# Reading an antibody interface: a DUF3343 domain and its binder

The target is a DUF3343 domain-containing protein from Actinomycetota, and the sequence may be one domain of a longer protein.

Target: MLFKSGWRNQQTKENLVQDYSVVTFYSTHHALKAEKVLKKEVEILVVPVPRSISANCGIALKFPTSEAKKTEEILARNRVAFEGIFPWPNG

The binder is an antibody Fv, a heavy and a light variable domain.

Starting design: VH: EVKLQESGGGLVQPGGSMKLSCVASGFTFSEKWMSWVRQSPEKGLEWVAEIMPKSLDYATHYAESVKGKFIISRDDSKSRLYLQMNSLRAEDTGIYYCVLEDIRRLIFDYWGQGTSVTVSS VL: DIQLTQSPAFMAASPGEKVTITCSVSSSDIDFYLHWYQQKSETSPKPWIYGTSNLVSGVPVRFSGSGSGTSYSLTISSMEAEDAATYYCQQSLIAPLTFGGGTKLEIK

Each chain is numbered sequentially from its first residue. Binder residues are always marked heavy or light; residues named without a chain belong to the target.

The site has a loop with Tyr26, a helix with His30 and Lys33, a second helix with Glu73 and Ala76, and a stretch running from Arg79 to Glu83. In the starting design, heavy Glu101 pairs its charge with Arg79, heavy Arg104 holds Phe82 and Glu83, and heavy Leu106 covers Arg79 and Ala81. Light Phe32 and Tyr50 meet Tyr26.

Binding effects are judged on the computer, from a model's score of the interface; the structures are modelled too, and nothing here is measured. Whether any of these designs really binds is unknown. Each design below changes the working design, the best so far.

## The light chain over Arg79 and Tyr26

Problem: Light Tyr33, in CDR-L1, packs on Arg79, and its side chain hydrogen-bonds to that residue's backbone. What happens with light Y33F, which keeps the ring and drops the hydroxyl?

Solution: The substitution is strongly disfavored by the calculation, and the working design stays as it is. The model finds no reliable placement for Phe33. A likely reason is that phenylalanine cannot make the hydrogen bond to Arg79.

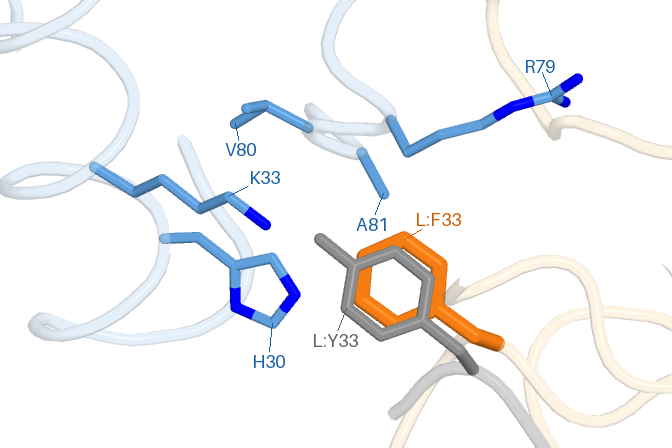
Light Y33F, with the old side chain gray, the new one orange and the target's His30, Lys33, Arg79, Val80 and Ala81 blue. In every panel, a dashed line is a polar contact in that particular model; the text counts only contacts that most of the models share.

Problem: In CDR-L3, the backbone of light Ser92 hydrogen-bonds to Arg79, while light Leu93 only grazes Lys33 and Arg79. How does the pair light S92G + light L93W fare?

Solution: This design is less likely to bind, by the model, and is not carried forward. Yet Gly92 keeps the backbone hydrogen bond, and Trp93 makes the same slight contacts as leucine did. The contacts do not explain the result, and the pair cannot say which substitution matters.

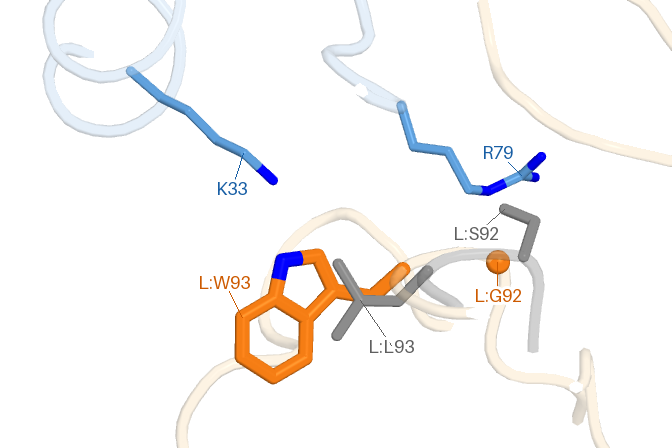
Light S92G and light L93W beside the target's Lys33 and Arg79.

Problem: Light Phe32, in CDR-L1, packs on Tyr26, His30 and Ala81. Light F32Y keeps the aromatic ring and adds a hydroxyl. Does this patch accept it?

Solution: The substitution is predicted to be harmful, so Phe32 stays. Tyr32 has no dependable position in the model. Perhaps the added polar group sits poorly in a contact built on greasy packing.

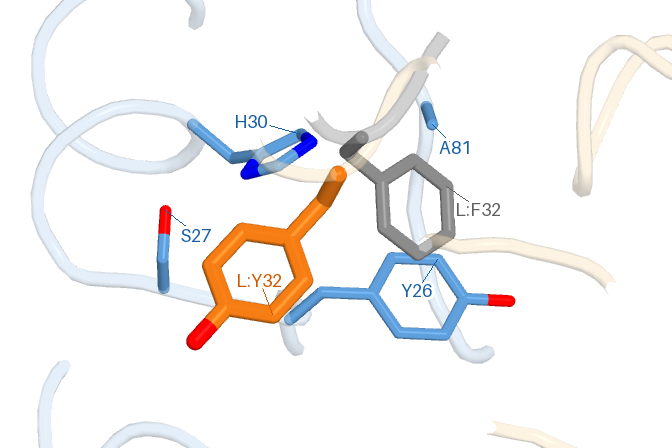
Light F32Y, with the target's Tyr26, Ser27, His30 and Ala81.

Problem: Light Tyr33 is still the residue that packs on Arg79 and bonds to its backbone. Light Y33H offers a smaller ring that is still polar. Can it stand in?

Solution: The calculation disfavors histidine here, though less severely than it does phenylalanine, and the working design is unchanged. The contacts of His33 are not predicted with confidence. Both replacements lack tyrosine's hydroxyl, which may be what this pose uses.

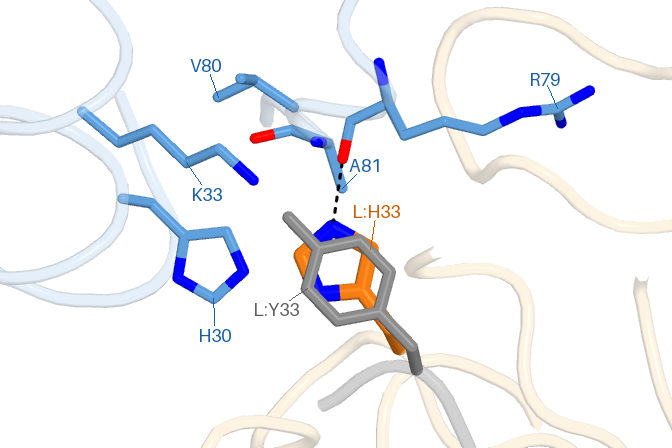
Light Y33H, with the target's His30, Lys33, Arg79, Val80 and Ala81.

## The heavy CDR-H3 loop and its light-chain neighbor

Problem: Heavy Glu101 forms a salt bridge with Arg79, and nearby heavy Arg105 lightly touches Tyr26 and Phe82. What does heavy E101P + heavy R105Y do to the loop?

Solution: Together the substitutions are predicted to be very harmful, and neither is kept. The model gives no trustworthy pose for either new residue. Proline has no charge to offer Arg79, which may contribute, but the two changes cannot be separated here.

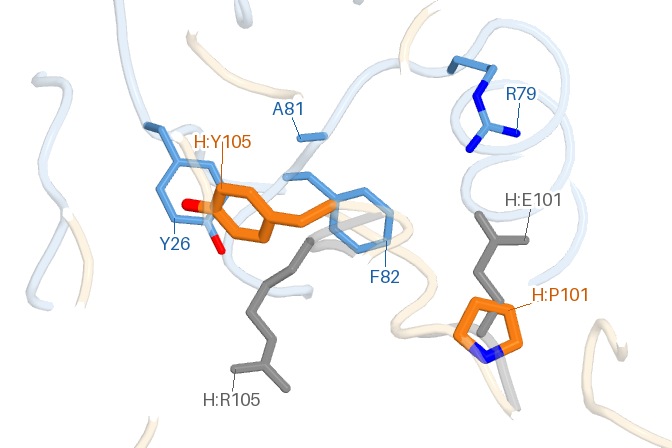
Heavy E101P and heavy R105Y laid onto the earlier design's pose, with the target's Tyr26, Arg79, Ala81 and Phe82.

Problem: Heavy Arg104 shares a backbone-to-backbone hydrogen bond with Phe82, packs on it, and reaches the backbone of Glu83 with its side chain. Light Phe32 packs on Tyr26, His30 and Ala81. What follows from heavy R104Q + light F32E?

Solution: This design is far less likely to bind, by the model, and the working design stands. Neither new side chain is placed with confidence. Glutamine is shorter than arginine and glutamate puts a charge where a greasy ring was; either could hurt, and the pair does not tell them apart.

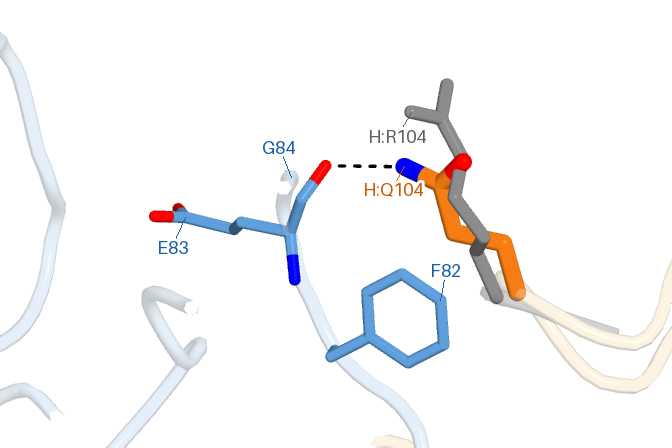
Heavy R104Q, with the target's Phe82, Glu83 and Gly84.

Problem: Heavy Arg105 makes only slight contact with Tyr26 and Phe82. If it is tested alone as heavy R105L, trading a long charged side chain for a greasy one, what changes?

Solution: The calculation disfavors the leucine, so Arg105 remains. Leu105 still grazes Tyr26 but no longer touches Phe82, and light Tyr50 loses its packing on Tyr26. The shorter side chain may simply cover less of the target.

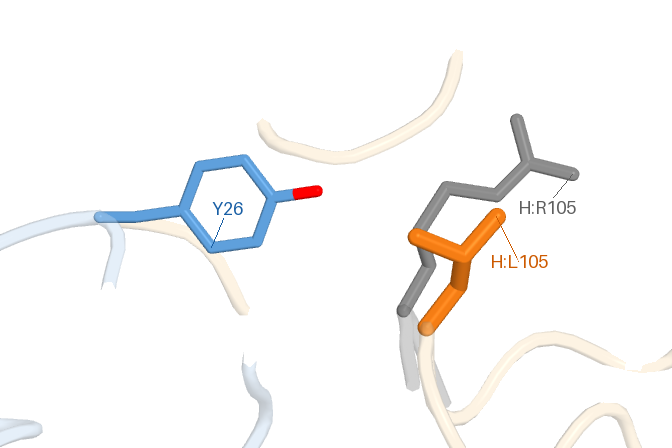
Heavy R105L beside the target's Tyr26.

Problem: Back at light Phe32, which packs on Tyr26, His30 and Ala81, light F32Q replaces the ring with a polar, flexible side chain. Is the ring needed?

Solution: Glutamine is predicted to be strongly harmful, and Phe32 is retained. No confident contact is modelled for Gln32. The likely cost is the lost aromatic packing, with a polar group in its place.

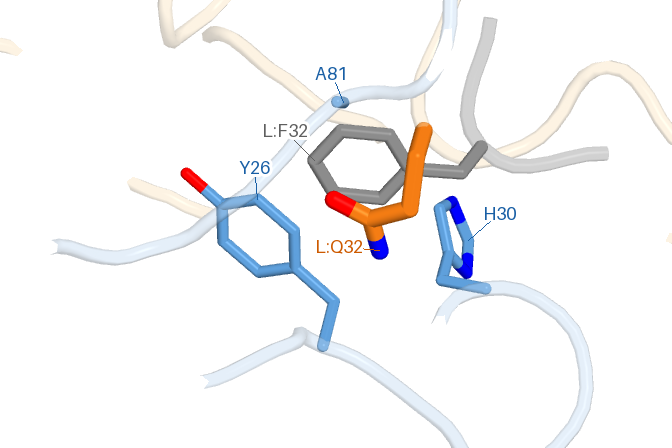
Light F32Q, with the target's Tyr26, His30 and Ala81.

## CDR-L3 and the helix with His29 and His30

Problem: Light Ala95, in CDR-L3, has no steady contact with the target. Light A95V adds a little greasy bulk. Can a residue that doesn't touch the target matter?

Solution: The substitution is favored by the calculation, and Val95 joins the working design. It makes no steady target contact either, and heavy Leu56 even loses its packing on Glu73. The contacts leave the gain unexplained; an effect on the shape of the loop is possible but not shown.

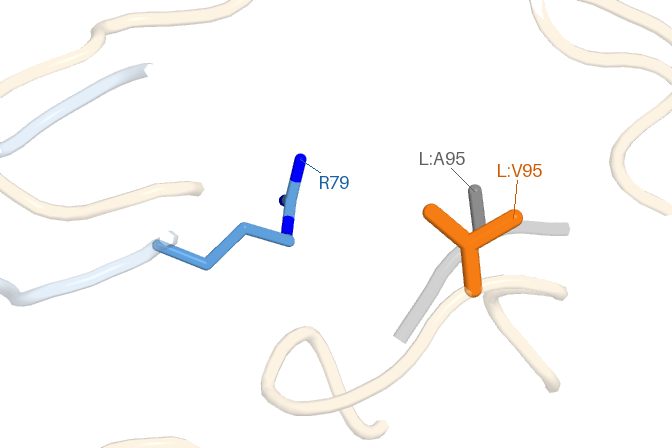
Light A95V near the target's Arg79.

Problem: In the working design, heavy Trp33, in CDR-H1, packs on Ala76 and Arg77, while light Leu93 barely meets Lys33 and Arg79. What does heavy W33H + light L93E bring?

Solution: This design is more likely to bind, by the model, and both substitutions are carried forward. His33 only brushes Ala76, but Glu93 hydrogen-bonds to His29 and His30. Around them, light Ile30 now packs on His29 and heavy Leu56 regains Glu73. Light Phe32 gives up Tyr26 and His30, while light Tyr33 turns from the Arg79 backbone to pack on Tyr26. A polar, acidic side chain plausibly suits the two histidines, but the gain belongs to the pair.

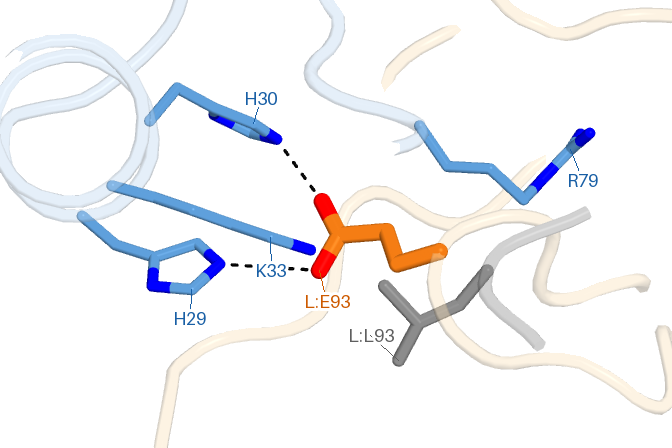
Light L93E, with the target's His29, His30, Lys33 and Arg79.

Problem: Light Tyr33 now hydrogen-bonds to Tyr26 and packs on Tyr26, His30 and Ala81. With these new neighbors, what does light Y33F do?

Solution: The substitution is predicted to be helpful, and Phe33 enters the working design. It keeps all three packing contacts without the hydrogen bond to Tyr26, while light Glu93 loses its bond to His29. The same change was strongly disfavored when Tyr33 held the Arg79 backbone. In this greasier setting, the ring probably matters more than the hydroxyl.

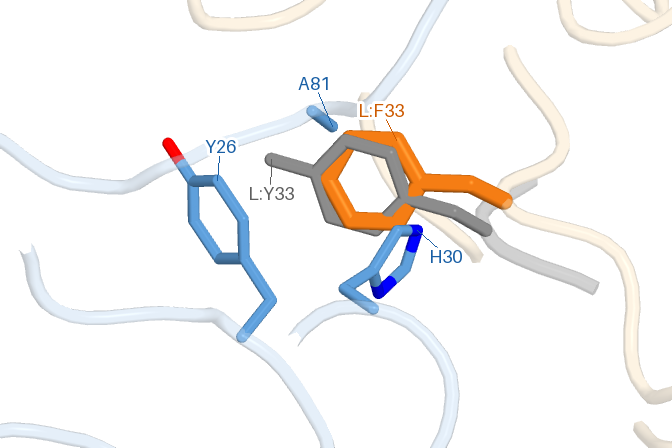
Light Y33F, with the target's Tyr26, His30 and Ala81.

## Around Arg79 and the Glu73 helix

Problem: Heavy Leu106, in CDR-H3, packs on Arg79 and Ala81. Heavy L106D gives up greasy surface for a negative charge facing a positive one. Is that a good trade?

Solution: The calculation strongly disfavors it, and Leu106 stays. Asp106 does form a salt bridge with Arg79, but the whole binder settles into a different pose. The new charge pair apparently does not make up for the lost packing.

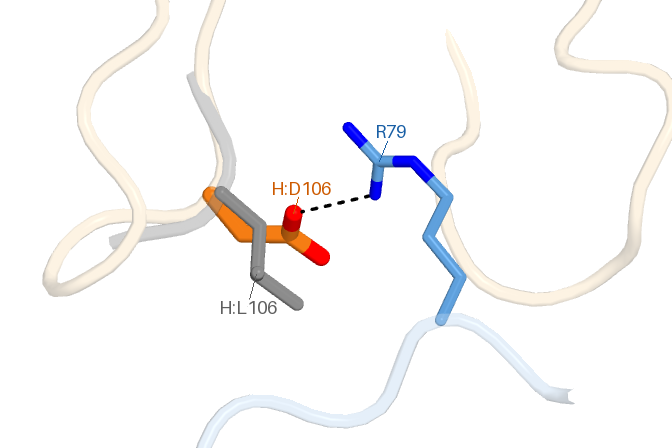
Heavy L106D, the old binder laid onto the new pose, with the target's Arg79.

Problem: Light Leu97, at the end of CDR-L3, also packs on Arg79. Light L97G removes the side chain altogether. How much does that contact count?

Solution: The design is less likely to bind, by the model, and is set aside. Gly97 has no steady target contact, and the backbone bond from light Ser92 to Arg79 disappears. Light Glu93 gains a salt bridge with Lys33, evidently without compensating. Lost greasy cover over Arg79 is the simplest explanation.

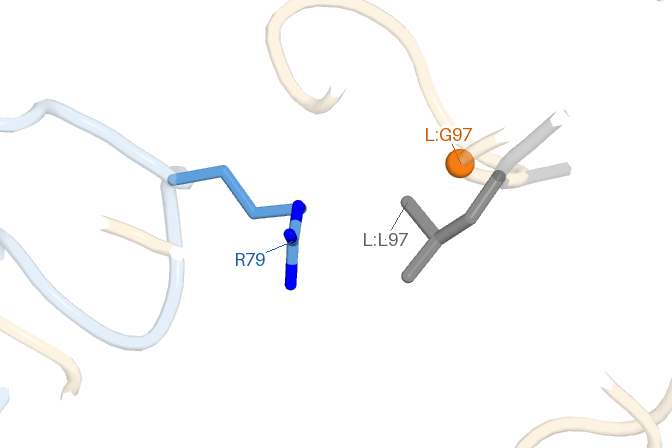
Light L97G beside the target's Arg79.

Problem: Heavy Ser55, in CDR-H2, hydrogen-bonds to Glu73. Heavy S55K brings a long, positive side chain toward that acid. Does opposite charge improve on a small polar group?

Solution: Lysine is predicted to be harmful, so the serine is kept. Lys55 packs on Glu73, but the hydrogen bond is gone and no salt bridge is modelled. The longer side chain may fit less neatly than serine.

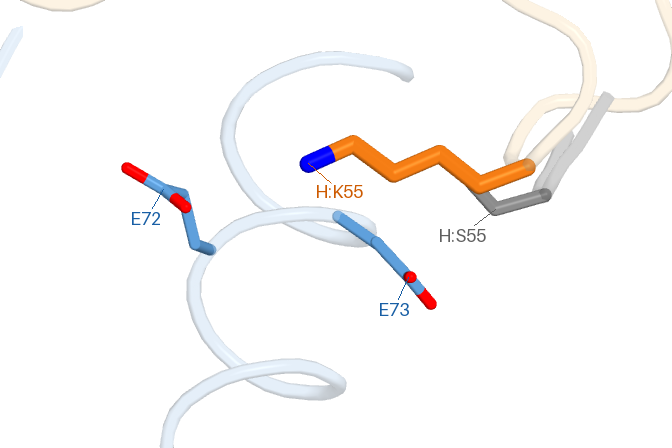
Heavy S55K, with the target's Glu72 and Glu73.

Problem: Heavy Leu106 still packs on Arg79 and Ala81. Heavy L106N is polar but uncharged. Does it avoid the difficulty of aspartate?

Solution: It is far less likely to bind, by the model, and the working design does not change. Asn106 hydrogen-bonds to the backbone of Arg79, and heavy His33 now packs on Ala76, yet the leucine's packing is lost. As with aspartate, a new polar contact seems a poor substitute for greasy cover.

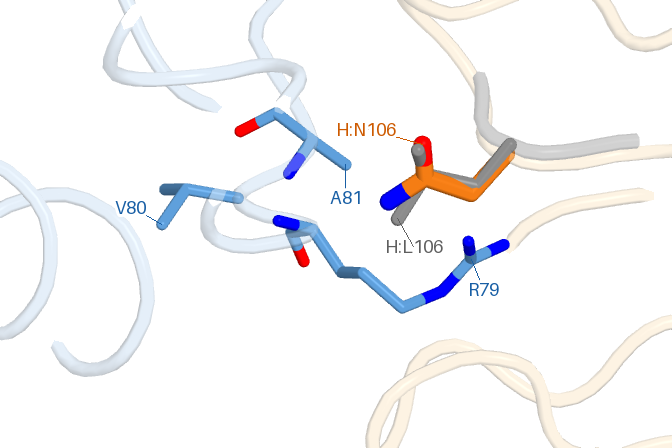
Heavy L106N, with the target's Arg79, Val80 and Ala81.

## The finished interface

The best design carries heavy W33H and light Y33F + L93E + A95V. The calculation favors it strongly over the starting design.

Final design: VH: EVKLQESGGGLVQPGGSMKLSCVASGFTFSEKHMSWVRQSPEKGLEWVAEIMPKSLDYATHYAESVKGKFIISRDDSKSRLYLQMNSLRAEDTGIYYCVLEDIRRLIFDYWGQGTSVTVSS VL: DIQLTQSPAFMAASPGEKVTITCSVSSSDIDFFLHWYQQKSETSPKPWIYGTSNLVSGVPVRFSGSGSGTSYSLTISSMEAEDAATYYCQQSEIVPLTFGGGTKLEIK

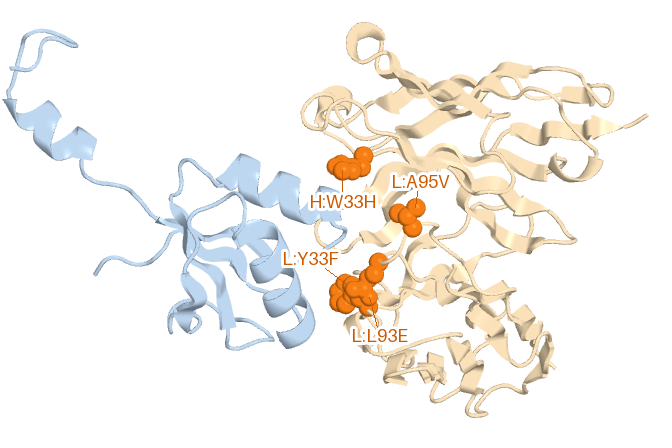
The whole final complex, target pale blue and binder pale orange, with the side chains that differ from the start shown as orange spheres.

## What this target wants from a binder

Arg79 is the hub. In the final model, heavy Glu50 and Glu101 pair with its charge, while heavy Leu106 and light Leu97 cover it. The predictions favor keeping both leucines: polar replacements at heavy 106 fare very badly even when they make new bonds, and glycine at light 97 also loses. Proline at heavy 101 looks risky, though it was tried only alongside another change.

Tyr26, His30 and Ala81 favor an aromatic side chain from CDR-L1. Light Phe32 fills that role at first, where every polar replacement tried does worse, one of them only in a pair. Light Phe33 fills it at the end. Which residue suits light 33 depends on the pose: tyrosine while it bonds to the Arg79 backbone, phenylalanine once it packs on Tyr26.

At the edges, heavy Ser55 suits Glu73 better than lysine does, and heavy Arg105 is preferred to leucine despite its slight contacts. Heavy Arg104 links Phe82 and Glu83 and is best left alone, though its one test was also in a pair. An acid at light 93, near the histidines and Lys33, looks promising, but its benefit was never separated from that of heavy W33H. The gain from light A95V is a reminder that a residue can matter to the prediction without touching the target.